Target, a STAS-like domain-containing protein from an unclassified Flavobacterium: MVTKNILLVEFNEILFSRKLAEKVFKEKIETELNDKNITLCFDFSGVLTITHSFADEFFKILFLNIGCDNIKEKTTFKNYSDFNKKVLITAMKNNKNIC

Starting nanobody, numbered sequentially along the chain: QVQLQESGGGLVQAGGSLRLSCAASGTILSEALMGWYRQAPGKEREFVAAIASDGSTNYADSVKGRFTISRDNAKNTVYLQMNSLKPEDTAVYYCAVLQFDPETGDIKHYWGQGTQVTVSS

Predicted structure:
């Protein structure tokens, strides 16, 4: 099991827009989904803020493509601020019903 | 194209207040991020505050509790209320708009010309 670190600040220091969430998925996530030996770590180091629209789309795409049962085994999250944690948790809860 | 016009800068005593305004015109996308950066002499431009179209805000640690960002989407205008000003807040304040360009896949950064804020002791 190998962890791939995805440094989100490489896209922008402010994570906004549903279209940016789509870009993150296409560039860093999509190619790794079928490799059962890879776990994805989303690293928020250097990210100043995350908008609700980005977080909502990010988790929507993630749940649709990984499946809700596999999220805990396939993904981890680190280095988010307390404020950004609340945004991420809200978006995760809101999108869990897709399952 | 996006054009930005800042106003409201000036000279103020320490402990005082100023309200900056930035009117944005041109093609403003629905998920555009609006914000403020500042640059003091001899320093790099630094983040101050941002507000997203969904109302989400964030602030640099140095200004939390003293500055408040807001926006009027009908006017495409962003405001920065600056209270309890310190000499360290002296800088040129730049309005910024960030938009995702769907044709290139890039984030476009638009900047105003800046407005001077000077806080005397």
């Amino acid at each position: 099991m190998v962890t791939k670190n995805i440094l989100l600040v490489e896209f922008n220091e402010i994570l906004f827009s549903r279209k940016l969430a789509e870009k993150v998925f296409k560039e860093k996530i999509e190619t790794e989904l079928n490799d059962k030996n890879i776990t994805l770590c989303f690293d928020f180091s250097g990210v100043l803020t995350i908008t609700h629209s980005f977080a909502d789309e990010f988790f929507k795409i993630l749940f649709l493509n990984i499946g809700c049962d596999n999220i805990k085994e396939k993904t981890t999250f680190k280095n988010y601020s307390d404020f950004n944690k609340k945004v991420l948790i809200t978006a995760m809860k809101n999108n869990k019903n897709i399952c | 194209q996006v054009q930005l016009q800042e106003s409201g800068g000036g000279l103020v005593q320490a402990g005082g207040s100023l309200r900056l305004s930035c009117a944005a015109s041109g093609t403003i996308l629905s998920e555009a991020l609006m914000g403020w950066y500042r640059q003091a002499p001899g320093k790099e431009r630094e983040f101050v505050a941002a507000i997203a179209s969904d109302g989400s805000t964030n602030y640099a640690d140095s200004v939390k509790g003293r500055f408040t960002i807001s926006r009027d989407n009908a006017k495409n205008t962003v405001y920065l209320q600056m209270n309890s000003l310190k000499p360290e807040d002296t800088a040129v304040y730049y309005c910024a708009v960030l938009q995702f360009d769907p044709e290139t896949g890039d984030i476009k950064h638009y900047w105003g010309q800046g407005t001077q804020v000077t806080v005397s002791s």

The site combined the target's nonpolar I14, F16 and L20, basic K19 and K23, and a largely polar stretch from L48 to S53, with F83 nearby. The binder's CDR1 and CDR3 covered the area around F16, while CDR2 met the polar stretch. All structures and outcomes here were computed, so real binding may differ.

## Round 1: L33Y+F100W

The binder's L33 (CDR1) lay against target I14 and F16, and its F100 (CDR3) against K19, L20 and K23. Enlarging both underperformed the template, initially the starting design, in silico. No reliable pose emerged. Either ring may have been too bulky.

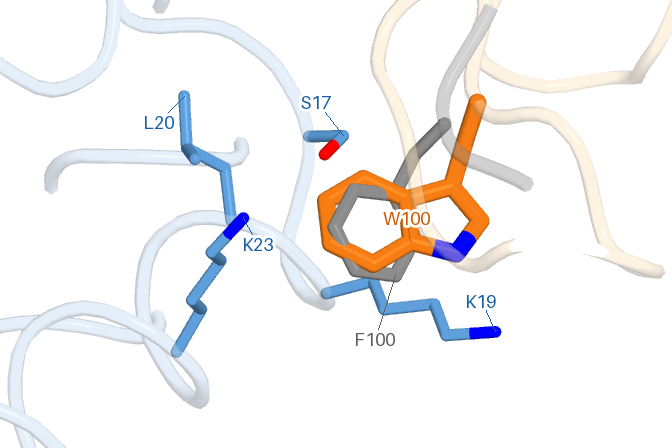
F100W near target K19, L20 and K23, with the old side chain gray, the new one orange and target residues blue. Throughout, dashed lines are the polar contacts of just the one model drawn; the text follows the consensus of the predictions, so the two can differ.

## Round 2: L33Q+S56T

Binder L33 covered target I14 and F16, while S56 (CDR2) only grazed T51 and H52. This pair underperformed, and its placement was uncertain. A polar amide plausibly suited that greasy patch poorly, though S56T could have contributed.

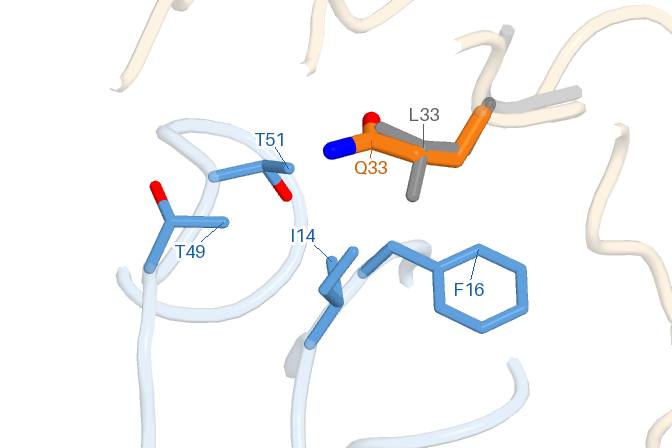
L33Q near target I14 and F16.

## Round 3: D54M

In CDR2, D54 touched target H52 and hydrogen-bonded to the backbone of H52 and S53. Methionine underperformed in silico and gave no dependable pose. It probably could not replace the carboxylate as a partner for backbone NH groups.

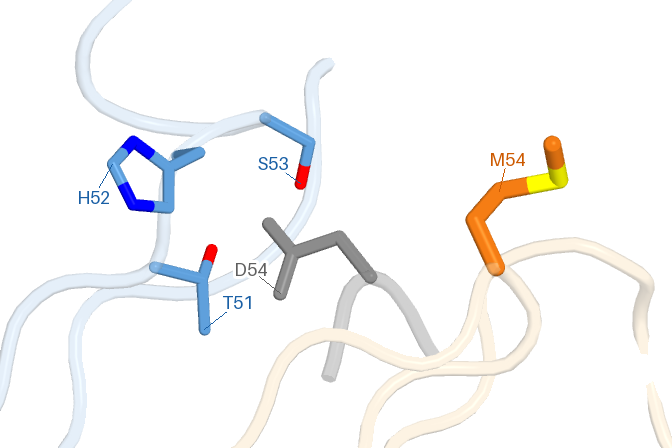
D54M near target H52 and S53.

## Round 4: A52I+S56F

The binder's A52 (CDR2) rested on target T51, and S56 brushed T51 and H52. The variant tied with the template and was not kept. F56 reached target I50, T51, H52 and F83, but I52 made no consistent contact. Losing the binder's E31 salt bridge to R18 and D54 hydrogen bond to S53 may have offset the new packing.

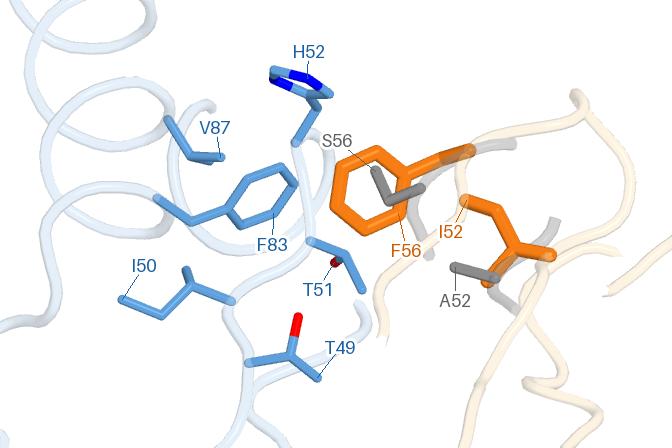
A52I+S56F near target I50, T51, H52 and F83.

## Round 5: E31P+L98I

Binder E31 (CDR1) hydrogen-bonded to target S17 and the R18 backbone and formed a salt bridge with R18. L98 (CDR3) sat on target F16. Together the changes underperformed, leaving the pose unresolved. Proline lacks those polar groups and isoleucine branches closer to the backbone, so either could have been responsible.

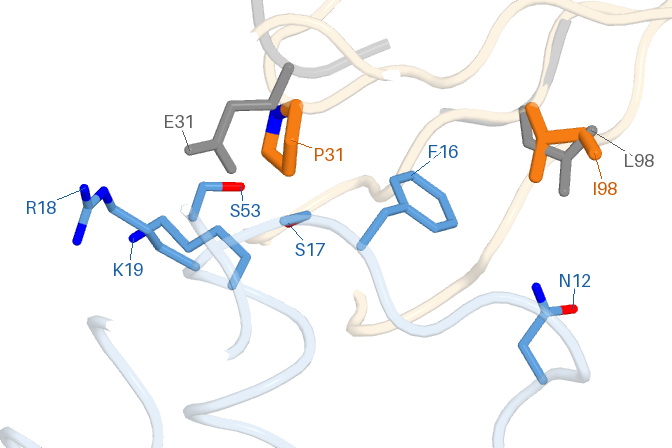
E31P+L98I laid onto the earlier design's pose, near target F16, S17 and R18.

## Round 6: F100Y

The binder's F100 ring leaned on target K19, L20 and K23. Tyrosine came out level in silico and was not adopted. It kept those contacts, suggesting the hydroxyl added little, while binder E31 lost its hydrogen bond to S17.

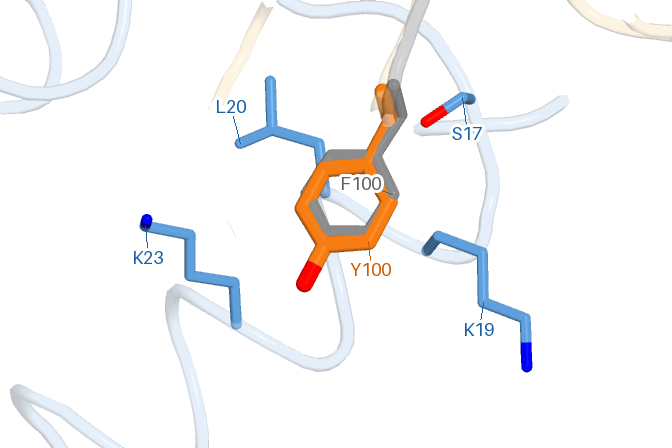
F100Y near target K19, L20 and K23.

## Round 7: D54L+D106W

Binder D54 bonded to the target backbone at H52 and S53, whereas D106 (CDR3) had no stable partner. Replacing both underperformed by a wide margin, with no trustworthy pose. Losing the backbone bonds may have hurt, as may shedding negative charge near a basic surface.

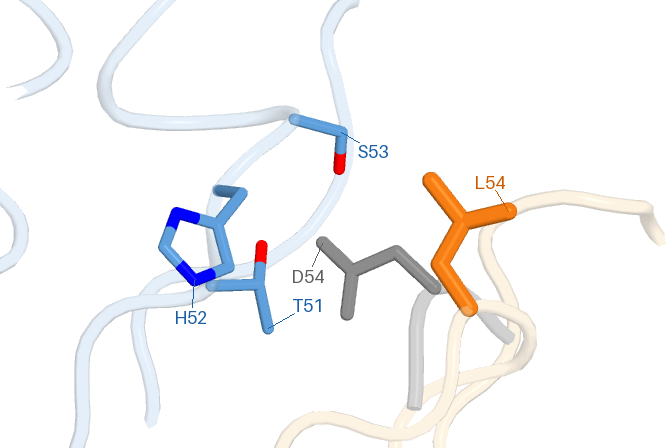
D54L laid onto the earlier design's pose, near target H52 and S53.

## Round 8: A52L

The binder's small A52 touched target T51. Leucine performed on a par with it, so the template stayed. L52 still met T51, and binder D106 gained a salt bridge to K23. However, E31 lost its bonds to S17 and the R18 side chain, and D54 its bond to S53, apparently an even trade.

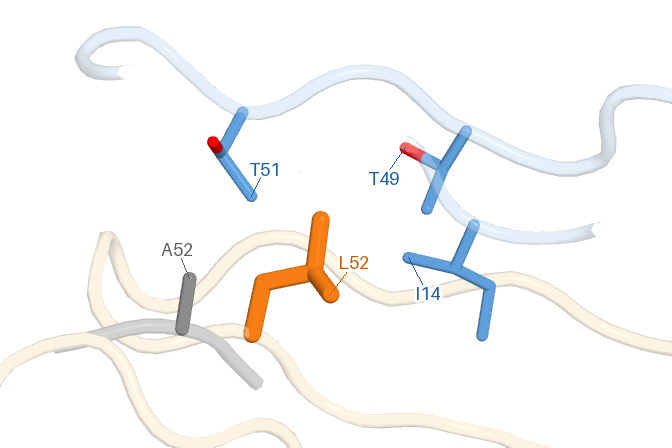
A52L near target T51.

## Round 9: D54L

This time only binder D54, the partner of the target's H52 and S53 backbone, was replaced. Leucine underperformed in silico, again without a reliable pose. As with methionine, the missing hydrogen bonds were the likely cause. The steeper drop in round 7 suggested that D106W had added its own cost.

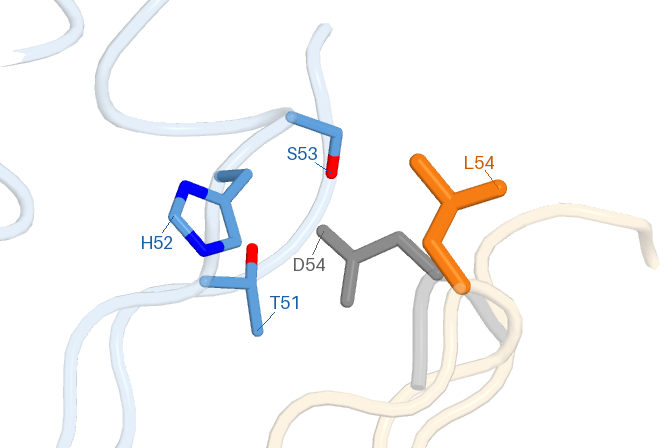
D54L laid onto the earlier design's pose, beside target T51, H52 and S53.

## Round 10: Q99M+H109L

In CDR3, Q99 just brushed target F16, and H109 did likewise at N12. The more hydrophobic pair underperformed and could not be placed with confidence. Such faint original contacts did not explain the loss.

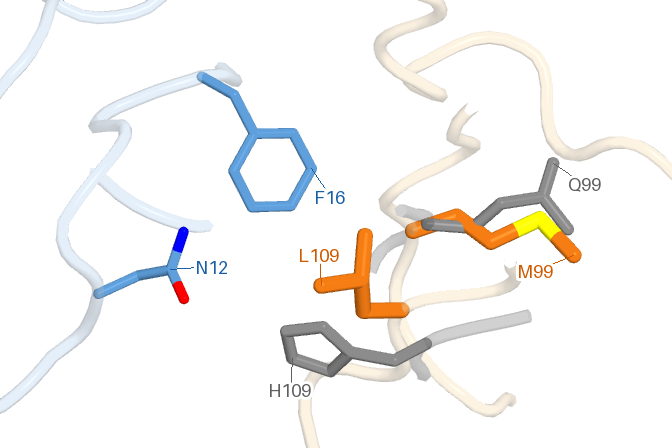
Q99M+H109L near target N12 and F16.

## Round 11: A52E

Binder A52 offered target T51 only a methyl group. Glutamate outperformed it in silico, and this variant became the template. E52 kept the T51 contact and added a hydrogen bond to target S53. Binder L33, Y37 and F47 gained contacts with T51, I14 and T49 respectively, while E31 loosened its hold on S17 and R18. Since leucine had brought no gain here, the polar tip probably mattered more than size.

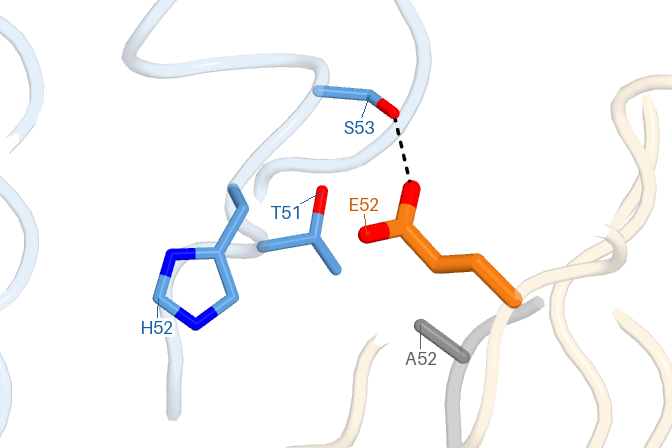
A52E near target T51, H52 and S53.

## Round 12: N58Y

In the new template, N58 (CDR2) hydrogen-bonded to the backbone of target I50. Tyrosine roughly matched it and was not retained. Y58 lay against target T51, H52 and F83 and bonded to the H52 backbone. Binder L33 and F47 gained contact with I14, while F100 left F16. Why the broader contact brought no gain was unclear.

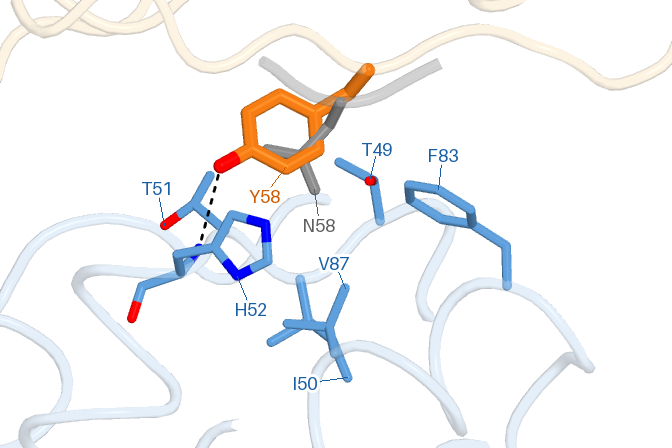
N58Y near target I50, T51, H52 and F83.

## Round 13: E52L+L98I

Binder E52 touched target T51 and bonded to S53, while L98 covered I14 and F16. The combination underperformed in silico. The pose shifted, with L52 keeping only T51, I98 keeping only F16, and binder L33 moving from F16 and T51 to I14. Losing the S53 bond was a plausible cause, though L98I was not tested alone.

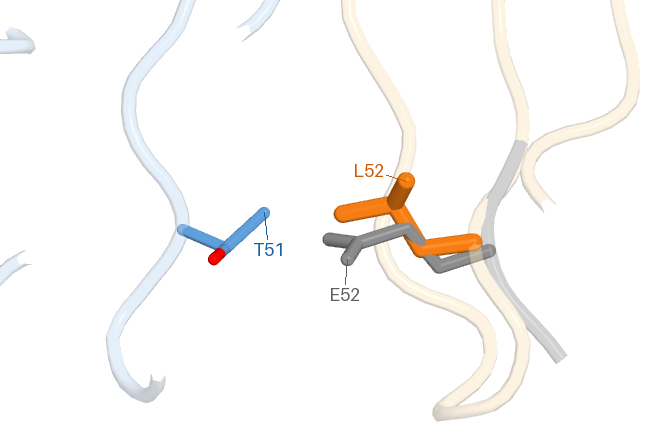
E52L near target T51, with the old binder laid onto the new pose.

## Round 14: E52A+P102D

Binder E52 engaged target T51 and S53, and P102 (CDR3) had no lasting contact. The result was a draw, leaving the template unchanged. A52 gave up the S53 bond, but D102 formed a salt bridge with target K19, and binder E31 re-engaged S17 and R18. These gains may have compensated for undoing round 11.

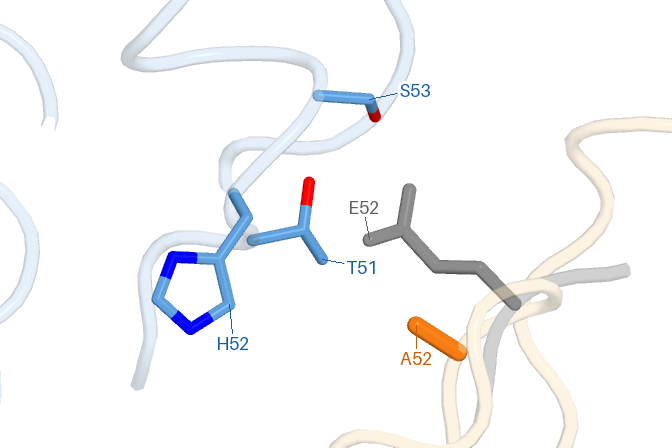
E52A near target T51 and S53.

## Round 15: T57R+Y59H

The CDR2 residues T57 and Y59 skimmed target H52 and F83 respectively. Their replacements made no clear difference in silico and were dropped. Both remained at the fringe, probably too peripheral to matter.

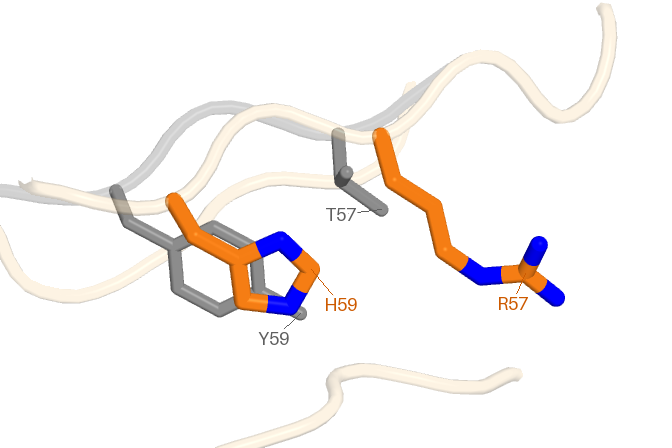
T57R+Y59H, with no target residue close enough to be drawn.

## Round 16: E31D+G105Y

By now binder E31 rested against target K19, and G105 (CDR3) scarcely reached K23. This pair outperformed the template and replaced it. D31 hydrogen-bonded to target S17, while Y105 lay against K23 and bonded to it through its own backbone. Binder F100 gained K23 and lost F16. The shorter acid may have fitted S17 better, and a ring can cover lysine's aliphatic stem, but neither change was isolated.

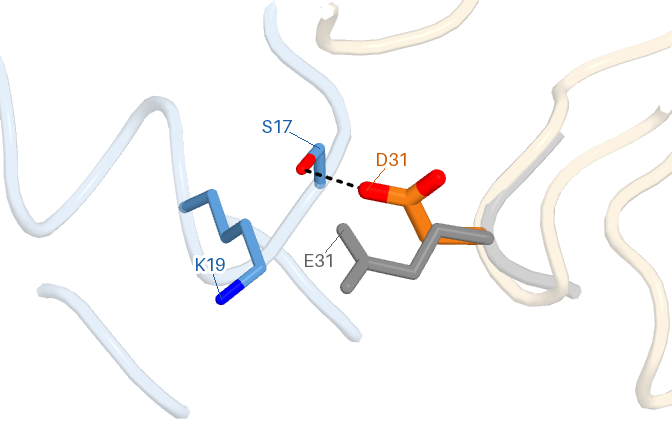
E31D near target S17 and K19.

## Round 17: F100G+Y105E

Binder F100 contacted target K19, L20 and K23, and Y105 also held K23. Removing both rings underperformed heavily in silico. Neither G100 nor E105 kept a consistent contact. Packing along this helix seemed important, and a nearby acid did not make up for it.

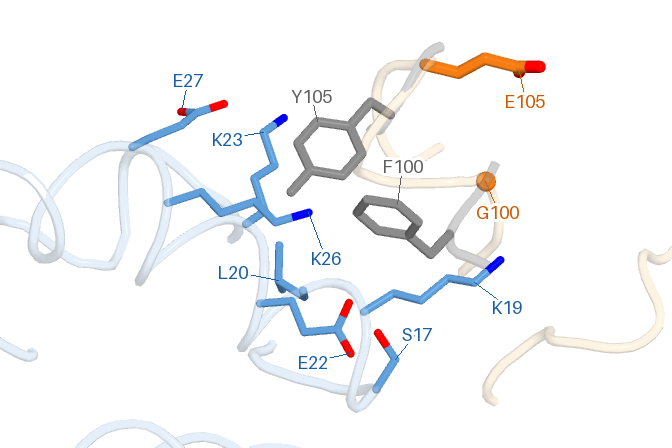
F100G+Y105E near target K19, L20 and K23.

## Round 18: N58Y+P102D

Here binder N58 hydrogen-bonded to target T49, while P102 had no regular partner. The pair outperformed the template and was kept. Y58 spread across target T49, T51, H52 and F83 and bonded to the H52 backbone, while D102 formed a salt bridge with K19. N58Y alone had been neutral on an earlier template, so the gain could have come from D102, the combination or the changed background.

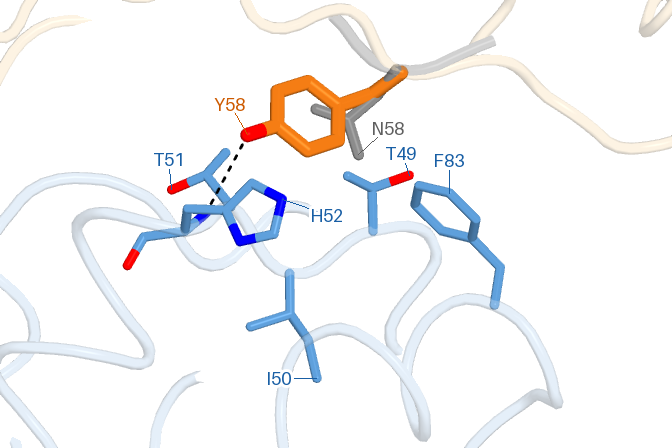
N58Y near target T49, T51, H52 and F83.

## The best design and its lessons

The best design carried E31D+A52E+N58Y+P102D+G105Y: QVQLQESGGGLVQAGGSLRLSCAASGTILSDALMGWYRQAPGKEREFVAAIESDGSTYYADSVKGRFTISRDNAKNTVYLQMNSLKPEDTAVYYCAVLQFDDETYDIKHYWGQGTQVTVSS

It far outperformed the starting nanobody in silico, although its predicted interface was only moderately confident.

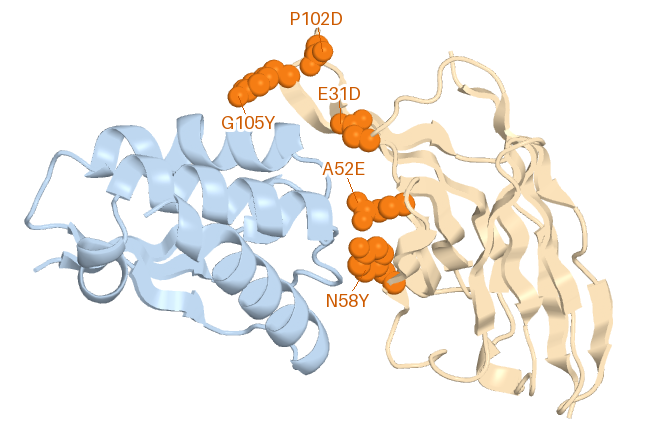
The whole final complex, with the target pale blue, the binder pale orange and side chains that differ from the start as orange spheres.

The predictions favored a hydrophobic center, with binder L33, L98 and I107 on target F16, and framework Y37 and F47 on I14. Along the target's K19, L20 and K23, they favored aromatic residues at binder positions 100 (phenylalanine or tyrosine) and 105, alongside the acids D102 and D106 paired with the lysines.

The target's polar edges suited hydrogen-bonding side chains: binder D31 at S17, E52 at T51 and S53, and Y58 at the H52 backbone, with its ring reaching F83. Of these, only E52 showed a benefit on its own.

The changes to avoid, by these predictions, were hydrophobic replacements for binder D54, at least in the starting design, and stripping the rings from positions 100 and 105 together. Variants altering L33 or L98 also underperformed, though always with a second change that could have shared the blame.